# Mutating a nanobody against a 2Fe-2S ferredoxin-type protein

The target was a 2Fe-2S ferredoxin-type domain-containing protein from Bacteroidota.

Target sequence: MPKIVIENLYNKDLNTNPEVNKVIEIIHENKVDWMHACGKKGRCTTCMMIVESGMENLSPLTDREEFFRQSGRLKENQRLTCQAKLLKGTLRVRVHEQYKLPHMKYSD

Starting nanobody, numbered sequentially along the chain: EVQLVESGGRLVRTGGSLRLSCAASGRTSSIYDVGWFRQAPGKEREVVAAISLRTGATWHADFVKGRFTISRDNAKNTVYLQMNSLKPEDTAVYYCAAESEYSYRGGYAYWGQGTQVTVSS

Predicted starting complex, target first:
Amino acid sequence: MPKIVIENLYNKDLNTNPEVNKVIEIIHENKVDWMHACGKKGRCTTCMMIVESGMENLSPLTDREEFFRQSGRLKENQRLTCQAKLLKGTLRVRVHEQYKLPHMKYSD
Amino acid sequence: EVQLVESGGRLVRTGGSLRLSCAASGRTSSIYDVGWFRQAPGKEREVVAAISLRTGATWHADFVKGRFTISRDNAKNTVYLQMNSLKPEDTAVYYCAAESEYSYRGGYAYWGQGTQVTVSS
């Protein structure tokens, strides 16, 4: 079973199912709010996650993510949750400080 | 709508090679990503390899590293899985699956019916 942990949300463990899906869909299925100003279309970076571990378990970069890497808006340890699929194993992530939501309480 | 058909599965001896094909039809220009999955009797389905049709970037599971290679031929709307150095534990039904722009939930929404690969000792 794939597993997602959000480190700076008190190490919240997200439930997954055997179906492979986009990281943001798994987050939202667990009723966790996550910024997505462009509507999950890969046209902005607000849905990004900082990958602490498990990068090797994610689907290949999309052309949208490559665009942001070339422009410097997506760093090597960052992926867009609306683009990346968790293929297997465990993914450990953090919410970027700039994309924290004001109604949520984070553990850092 | 997208339809996927796998082919190429057969009986082969340990150490042998096979190439599986995943032929896509229908609205193939809408496909972003194709993955190969496998399921052995009594086990959960697992991802073997994936390829972005837009960038050509690939991913391979650790248990197949150096042995299996995913590739594409966009002109033929076909994705391949080259399987070398086959082992009895590679015995499974192999499926291809696609993500397209018409997938409401994201992820792999379109699946083939599978092709059986059997590796004998």

Every structure and binding outcome described here comes from computation rather than experiment.

## R54Y

In the R54Y variant, the binder's predicted hold on the target was far weaker than the starting design's. R54, in CDR2, had lain against target D63 and formed a salt bridge with it. With tyrosine, the binder could not be placed reliably, perhaps because a rigid ring fits poorly beside that carboxylate.

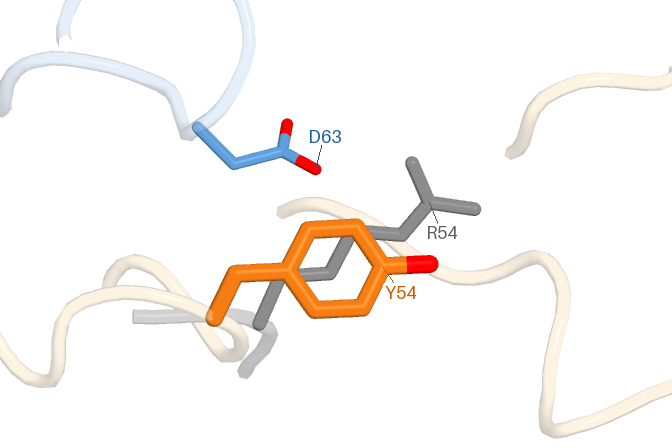
R54Y beside target D63, with the old side chain gray, the new one orange and target residues blue. In every panel, a dashed line is a polar contact in that particular model; a bond that most other predictions lack is treated as absent in the text.

## R105I

Binding after R105I was predicted to be much weaker. This CDR3 arginine had only grazed target E19, N21 and E25, yet the variant had no convincing binding mode. Such light contacts explain little, though a branched hydrophobic residue may suit neither the loop nor its polar surroundings.

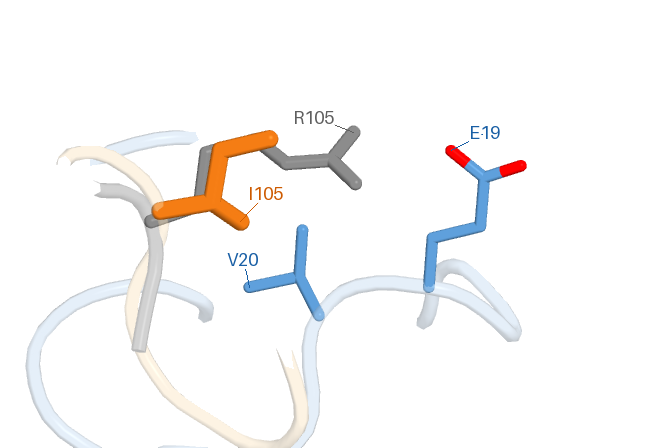
R105I with target E19 and V20.

## W59L

Computationally, the binder carrying W59L bound far less favorably than the running best. W59, in CDR2, had hydrogen-bonded to the backbone of target E56 and rested against P60, L87 and K88. Leucine lacks both the indole NH and the broad ring, which probably explains why no dependable complex emerged.

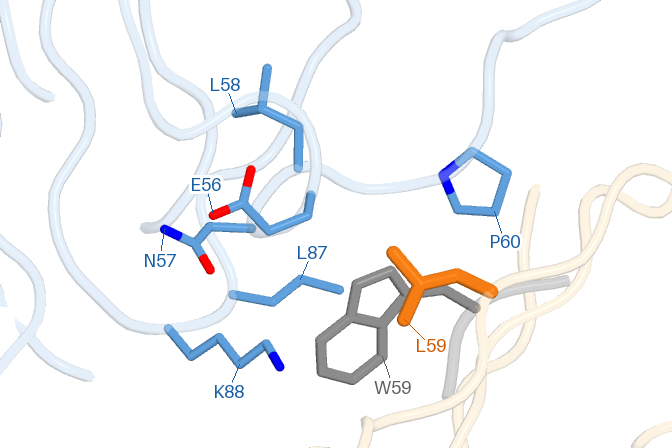
W59L among target residues including E56, P60, L87 and K88.

## A57V

With A57V, the modelled hold on the target was far weaker. The CDR2 alanine had just brushed target P60 and L61, and valine left the binder's position uncertain. The loop may have little tolerance for extra bulk here.

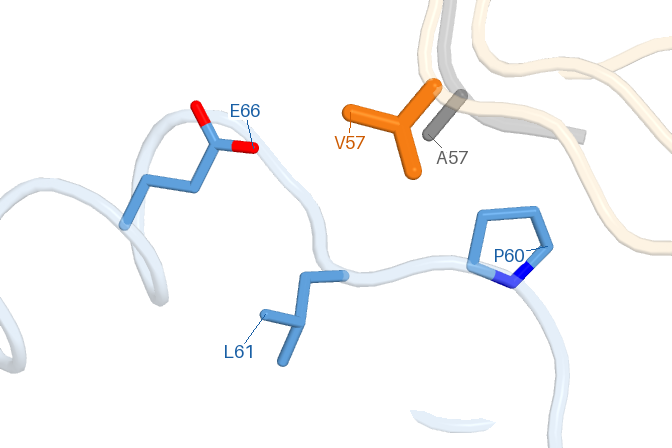
A57V near target P60, L61 and E66.

## A57F+T58I

Predicted binding after A57F+T58I was much weaker. Both CDR2 residues had lightly touched target P60, with A57 also reaching L61, and the variant could not be docked with confidence. That fits a size limit at position 57, although either mutation could be responsible.

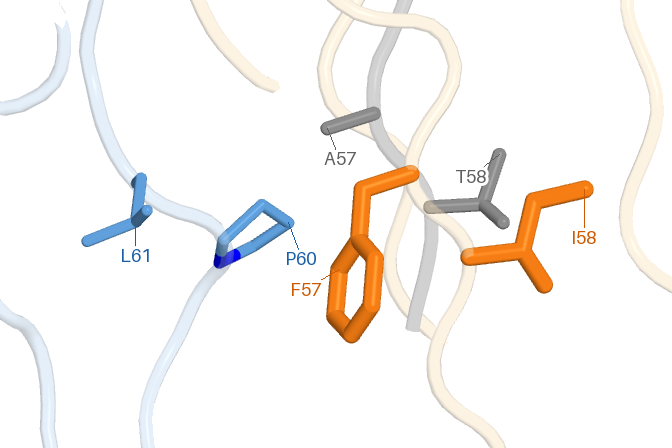
A57F+T58I beside target P60 and L61.

## D33T

In the calculations, the D33T binder compared very unfavorably with the running best. D33, in CDR1, had formed a salt bridge with target K85. Neutral threonine cannot supply that charge pairing, a likely reason the complex became poorly defined.

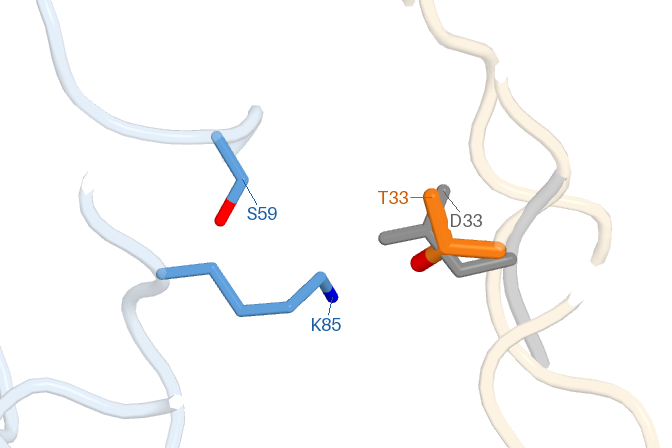
D33T laid onto the earlier design's pose, with target S59 and K85.

## L53W+R105G

In the L53W+R105G variant, the predicted hold was far stronger, and it replaced the starting design as the running best. Position 53, in CDR2, made no persistent target contact as either residue. In CDR3, arginine's glancing contacts with target E19, N21 and E25 shrank to glycine's light touch on E25.

The new contacts lay elsewhere: binder Y32 settled against target R64 and Q83, and binder A50 against target P60. The nanobody seems to have reseated itself, though this variant alone could not assign the effect to either mutation.

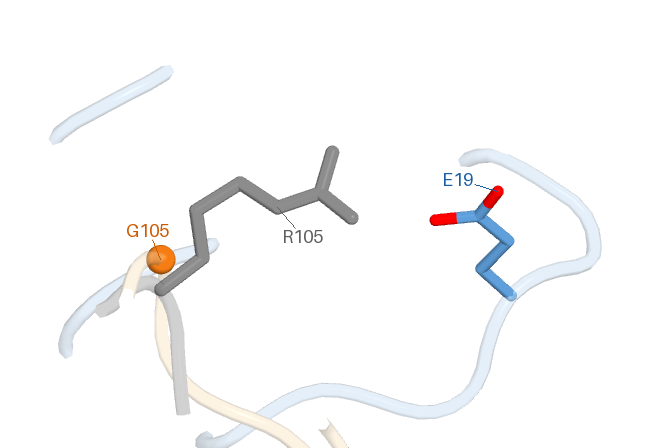
R105G with target E19.

## S52M+G106Y

Binding after S52M+G106Y was computed to be much weaker. S52, in CDR2, had hydrogen-bonded to the backbone of target L61, while G106, in CDR3, had skimmed target N21, K22 and E25. No reliable arrangement was found for the variant. Both mutations add bulk close to the target and methionine also removes a hydroxyl, so either could have done the damage.

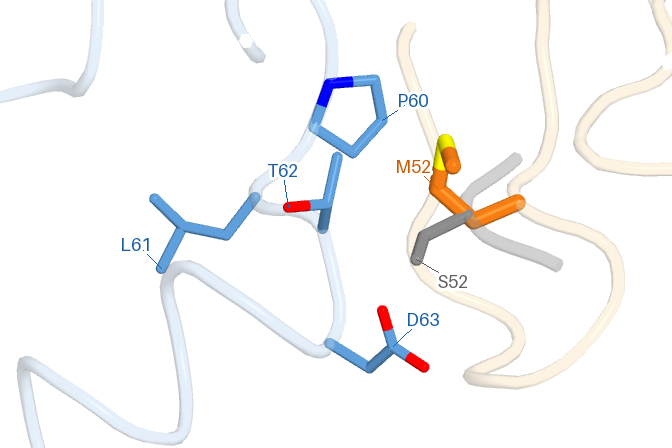
S52M beside target P60, L61, T62 and D63.

## G105R

Computationally, the binder carrying G105R bound far less favorably than the running best. Where glycine had grazed target E25, the restored arginine formed a salt bridge with E29. However, binder Y32 lost target R64, framework F37 lost target V20, and the binder's G107 backbone lost its hydrogen bond to target N21.

Because W53 stayed, this reversion showed that the glycine mattered. Its flexibility or small size may let CDR3 seat in a way worth more than an added ion pair.

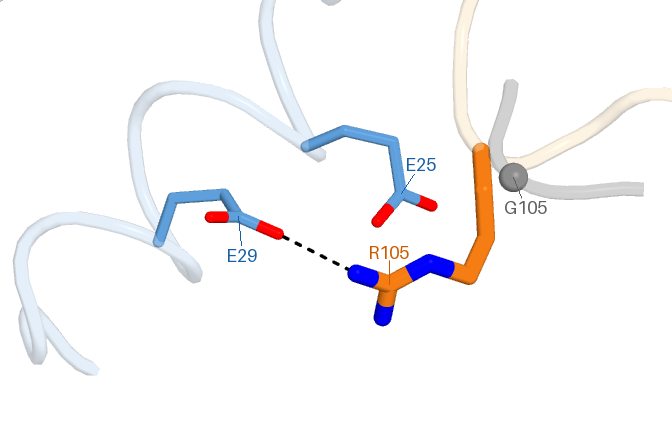
G105R with target E25 and E29.

## A50S

With A50S, the binder's modelled grip was far weaker. The CDR2 alanine had nestled against target P60, whereas serine only brushed P60 and L87. The hydrogen bond from binder G107 to target N21 also disappeared. A methyl group is probably a better partner than a hydroxyl for the nonpolar proline ring.

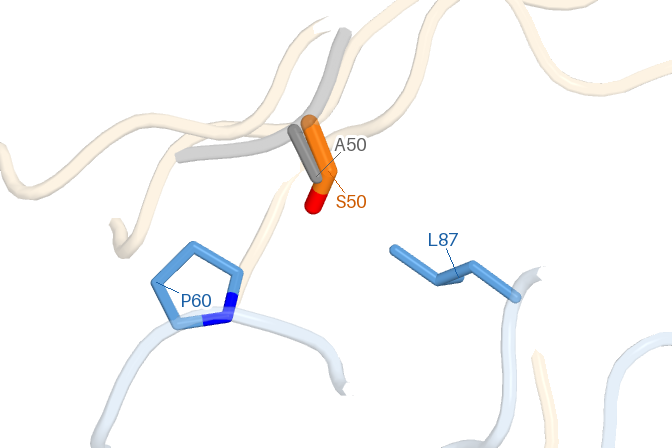
A50S near target P60 and L87.

## R54G

Predicted binding after R54G was stronger, and the mutation was carried forward. In the running best, R54 had still leaned on target D63 but without its original salt bridge, and glycine kept only a faint contact. Across the interface, binder G106 gained backbone-to-backbone hydrogen bonds with target N21 and K22. Meanwhile, binder G107 lost its bond to target N21, and binder F37 and Y108 left target V20.

Taken with R54Y, this suggests that position 54 benefited more from shedding bulk than from keeping its charge.

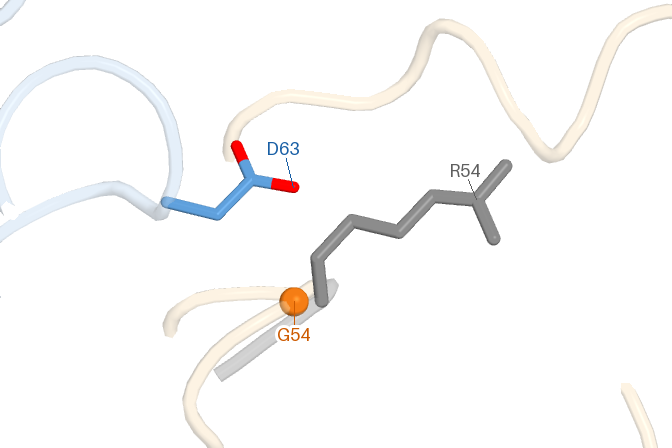
R54G beside target D63.

## Y32R

As modelled, the Y32R binder bound much less favorably than the running best. This CDR1 tyrosine had hydrogen-bonded to the backbone of target K41 and lain against R64 and Q83. Arginine gave no trustworthy complex, plausibly because it removed the ring and brought positive charge to an already basic patch.

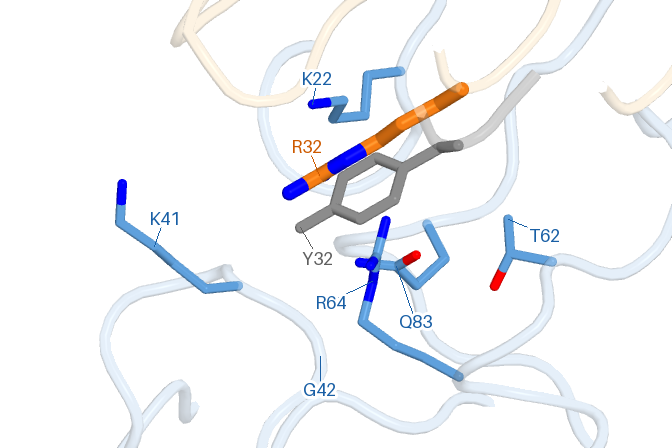
Y32R among target residues including K41, R64 and Q83.

## S52T

In the S52T variant, the predicted hold was far weaker. Threonine kept serine's hydrogen bond to the target L61 backbone and added contacts with L61 and T62, but binder T55 lost its own bond to that backbone. The extra methyl may have nudged CDR2 out of register, at a cost the added packing did not repay.

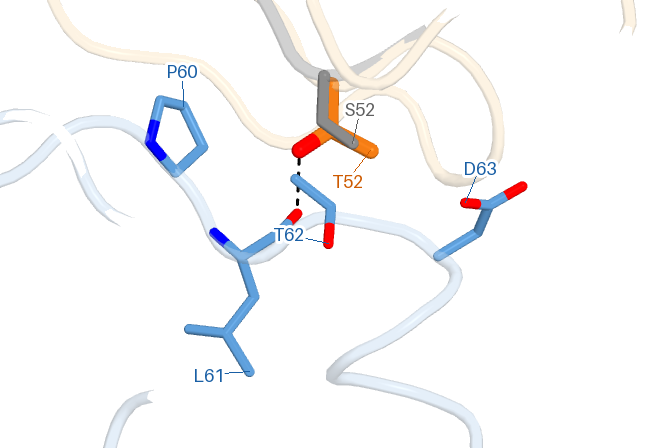
S52T with target P60, L61, T62 and D63.

## Y108N

Computed binding after Y108N was much weaker. The CDR3 tyrosine had rested on target K85, and with asparagine the binder's placement became doubtful. An aromatic ring can cover a lysine's aliphatic stem, which a short amide probably cannot.

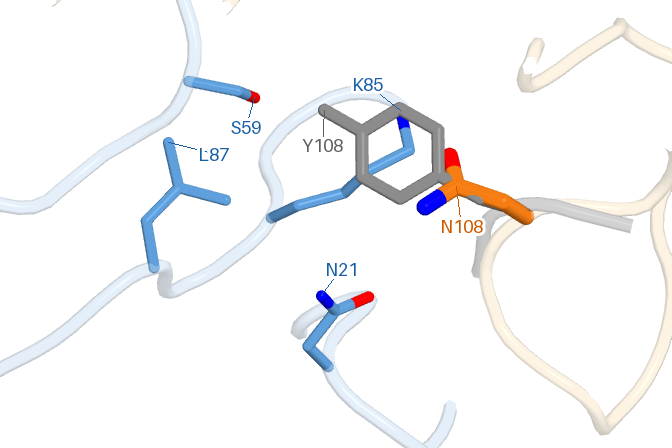
Y108N laid onto the earlier design's pose, with target N21, S59, K85 and L87.

## W59K

Computationally, the binder carrying W59K fared far worse than the running best. Tryptophan had still been bonded to the target E56 backbone and spread across P60, L87 and K88, while lysine yielded no credible binding mode. Repulsion from target K88 is possible, but since leucine also fared badly, loss of the indole is the simpler explanation.

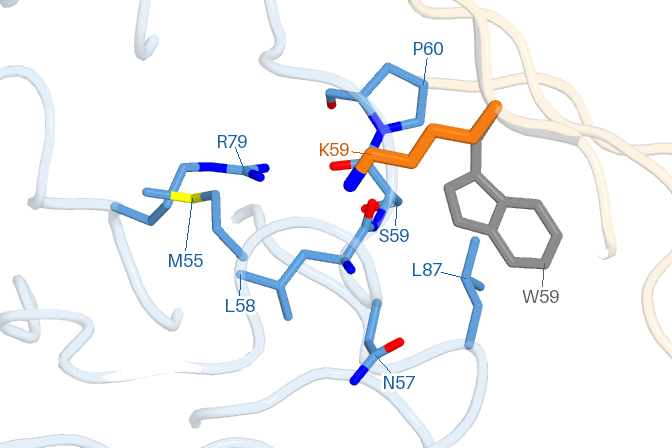
W59K among target residues including N57, P60 and L87.

## E99D

With E99D, the predicted hold on the target was stronger, making this the running best. Aspartate kept the salt bridges from CDR3 to target K22 and K85 and still lay against K85, though no longer against K22. Binder T55 gained contact with target T62, and binder Y108 with target N21. The shorter acid may have drawn the surfaces together while preserving the charge pairing.

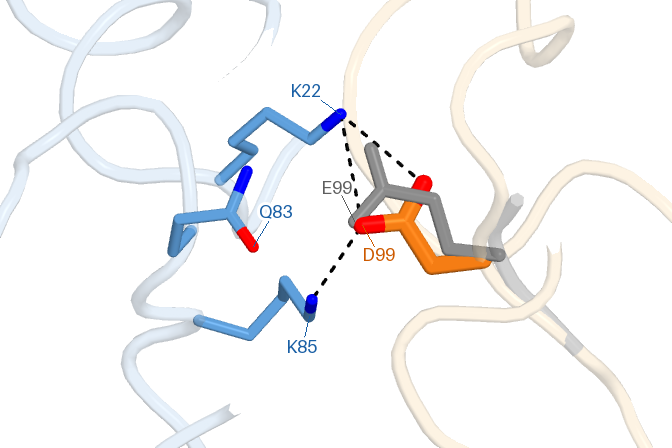
E99D with target K22, Q83 and K85.

## Y32I

Binding after Y32I was predicted to be weaker. Isoleucine met target T62, but gave up tyrosine's hydrogen bond to the target K41 backbone and its contacts with R64 and Q83. Hydrophobic bulk alone apparently could not replace the ring and its hydroxyl.

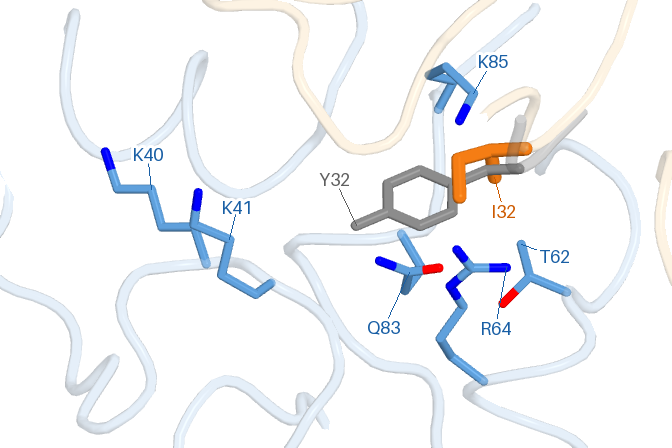
Y32I among target residues including K41, T62, R64 and Q83.

## L53W+R54G+E99D+R105G

The best design overall carried L53W+R54G+E99D+R105G. It was predicted to bind far better than the starting nanobody, with a confidently modelled interface.

Final sequence: EVQLVESGGRLVRTGGSLRLSCAASGRTSSIYDVGWFRQAPGKEREVVAAISWGTGATWHADFVKGRFTISRDNAKNTVYLQMNSLKPEDTAVYYCAADSEYSYGGGYAYWGQGTQVTVSS

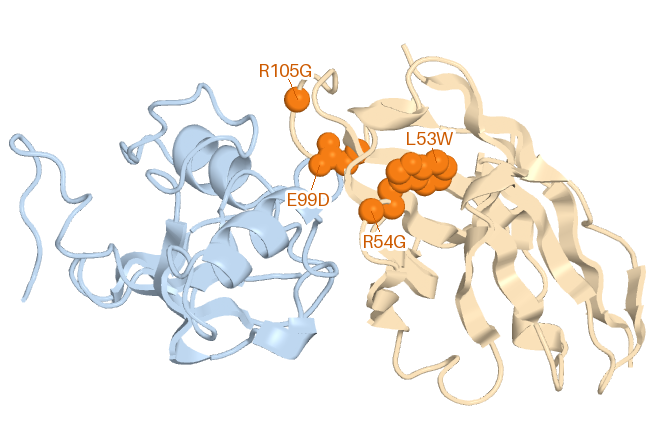
The final complex, with the target pale blue, the binder pale orange and the side chains that differ from the start as orange spheres.

## What the predictions favor

Around target P60, the predictions favor a closely fitted CDR2: tryptophan at 59 for broad contact and a hydrogen bond, a small nonpolar alanine at 50, and S52 and T55 bonded to the target L61 backbone.

The target's basic residues call for acids and aromatic rings. Binder D33 paired with target K85, and binder D99 with both K22 and K85, the shorter acid being preferred at 99. Tyrosine was favored at binder position 108, against target N21 and K85, and at 32, against target K41, R64 and Q83. The final model also had salt bridges from binder E101 to target R43 and R64, framework D62 to target K88, and framework R45 to target E19, although no mutation tested these.

Glycine was favored at binder positions 54 and 105, apparently by letting other residues seat better, while the contribution of W53 remained unresolved. The predictions argue against adding bulk at binder positions 52 or 57, putting a hydroxyl at 50, neutralizing D33, or giving up the rings at 32, 59 and 108.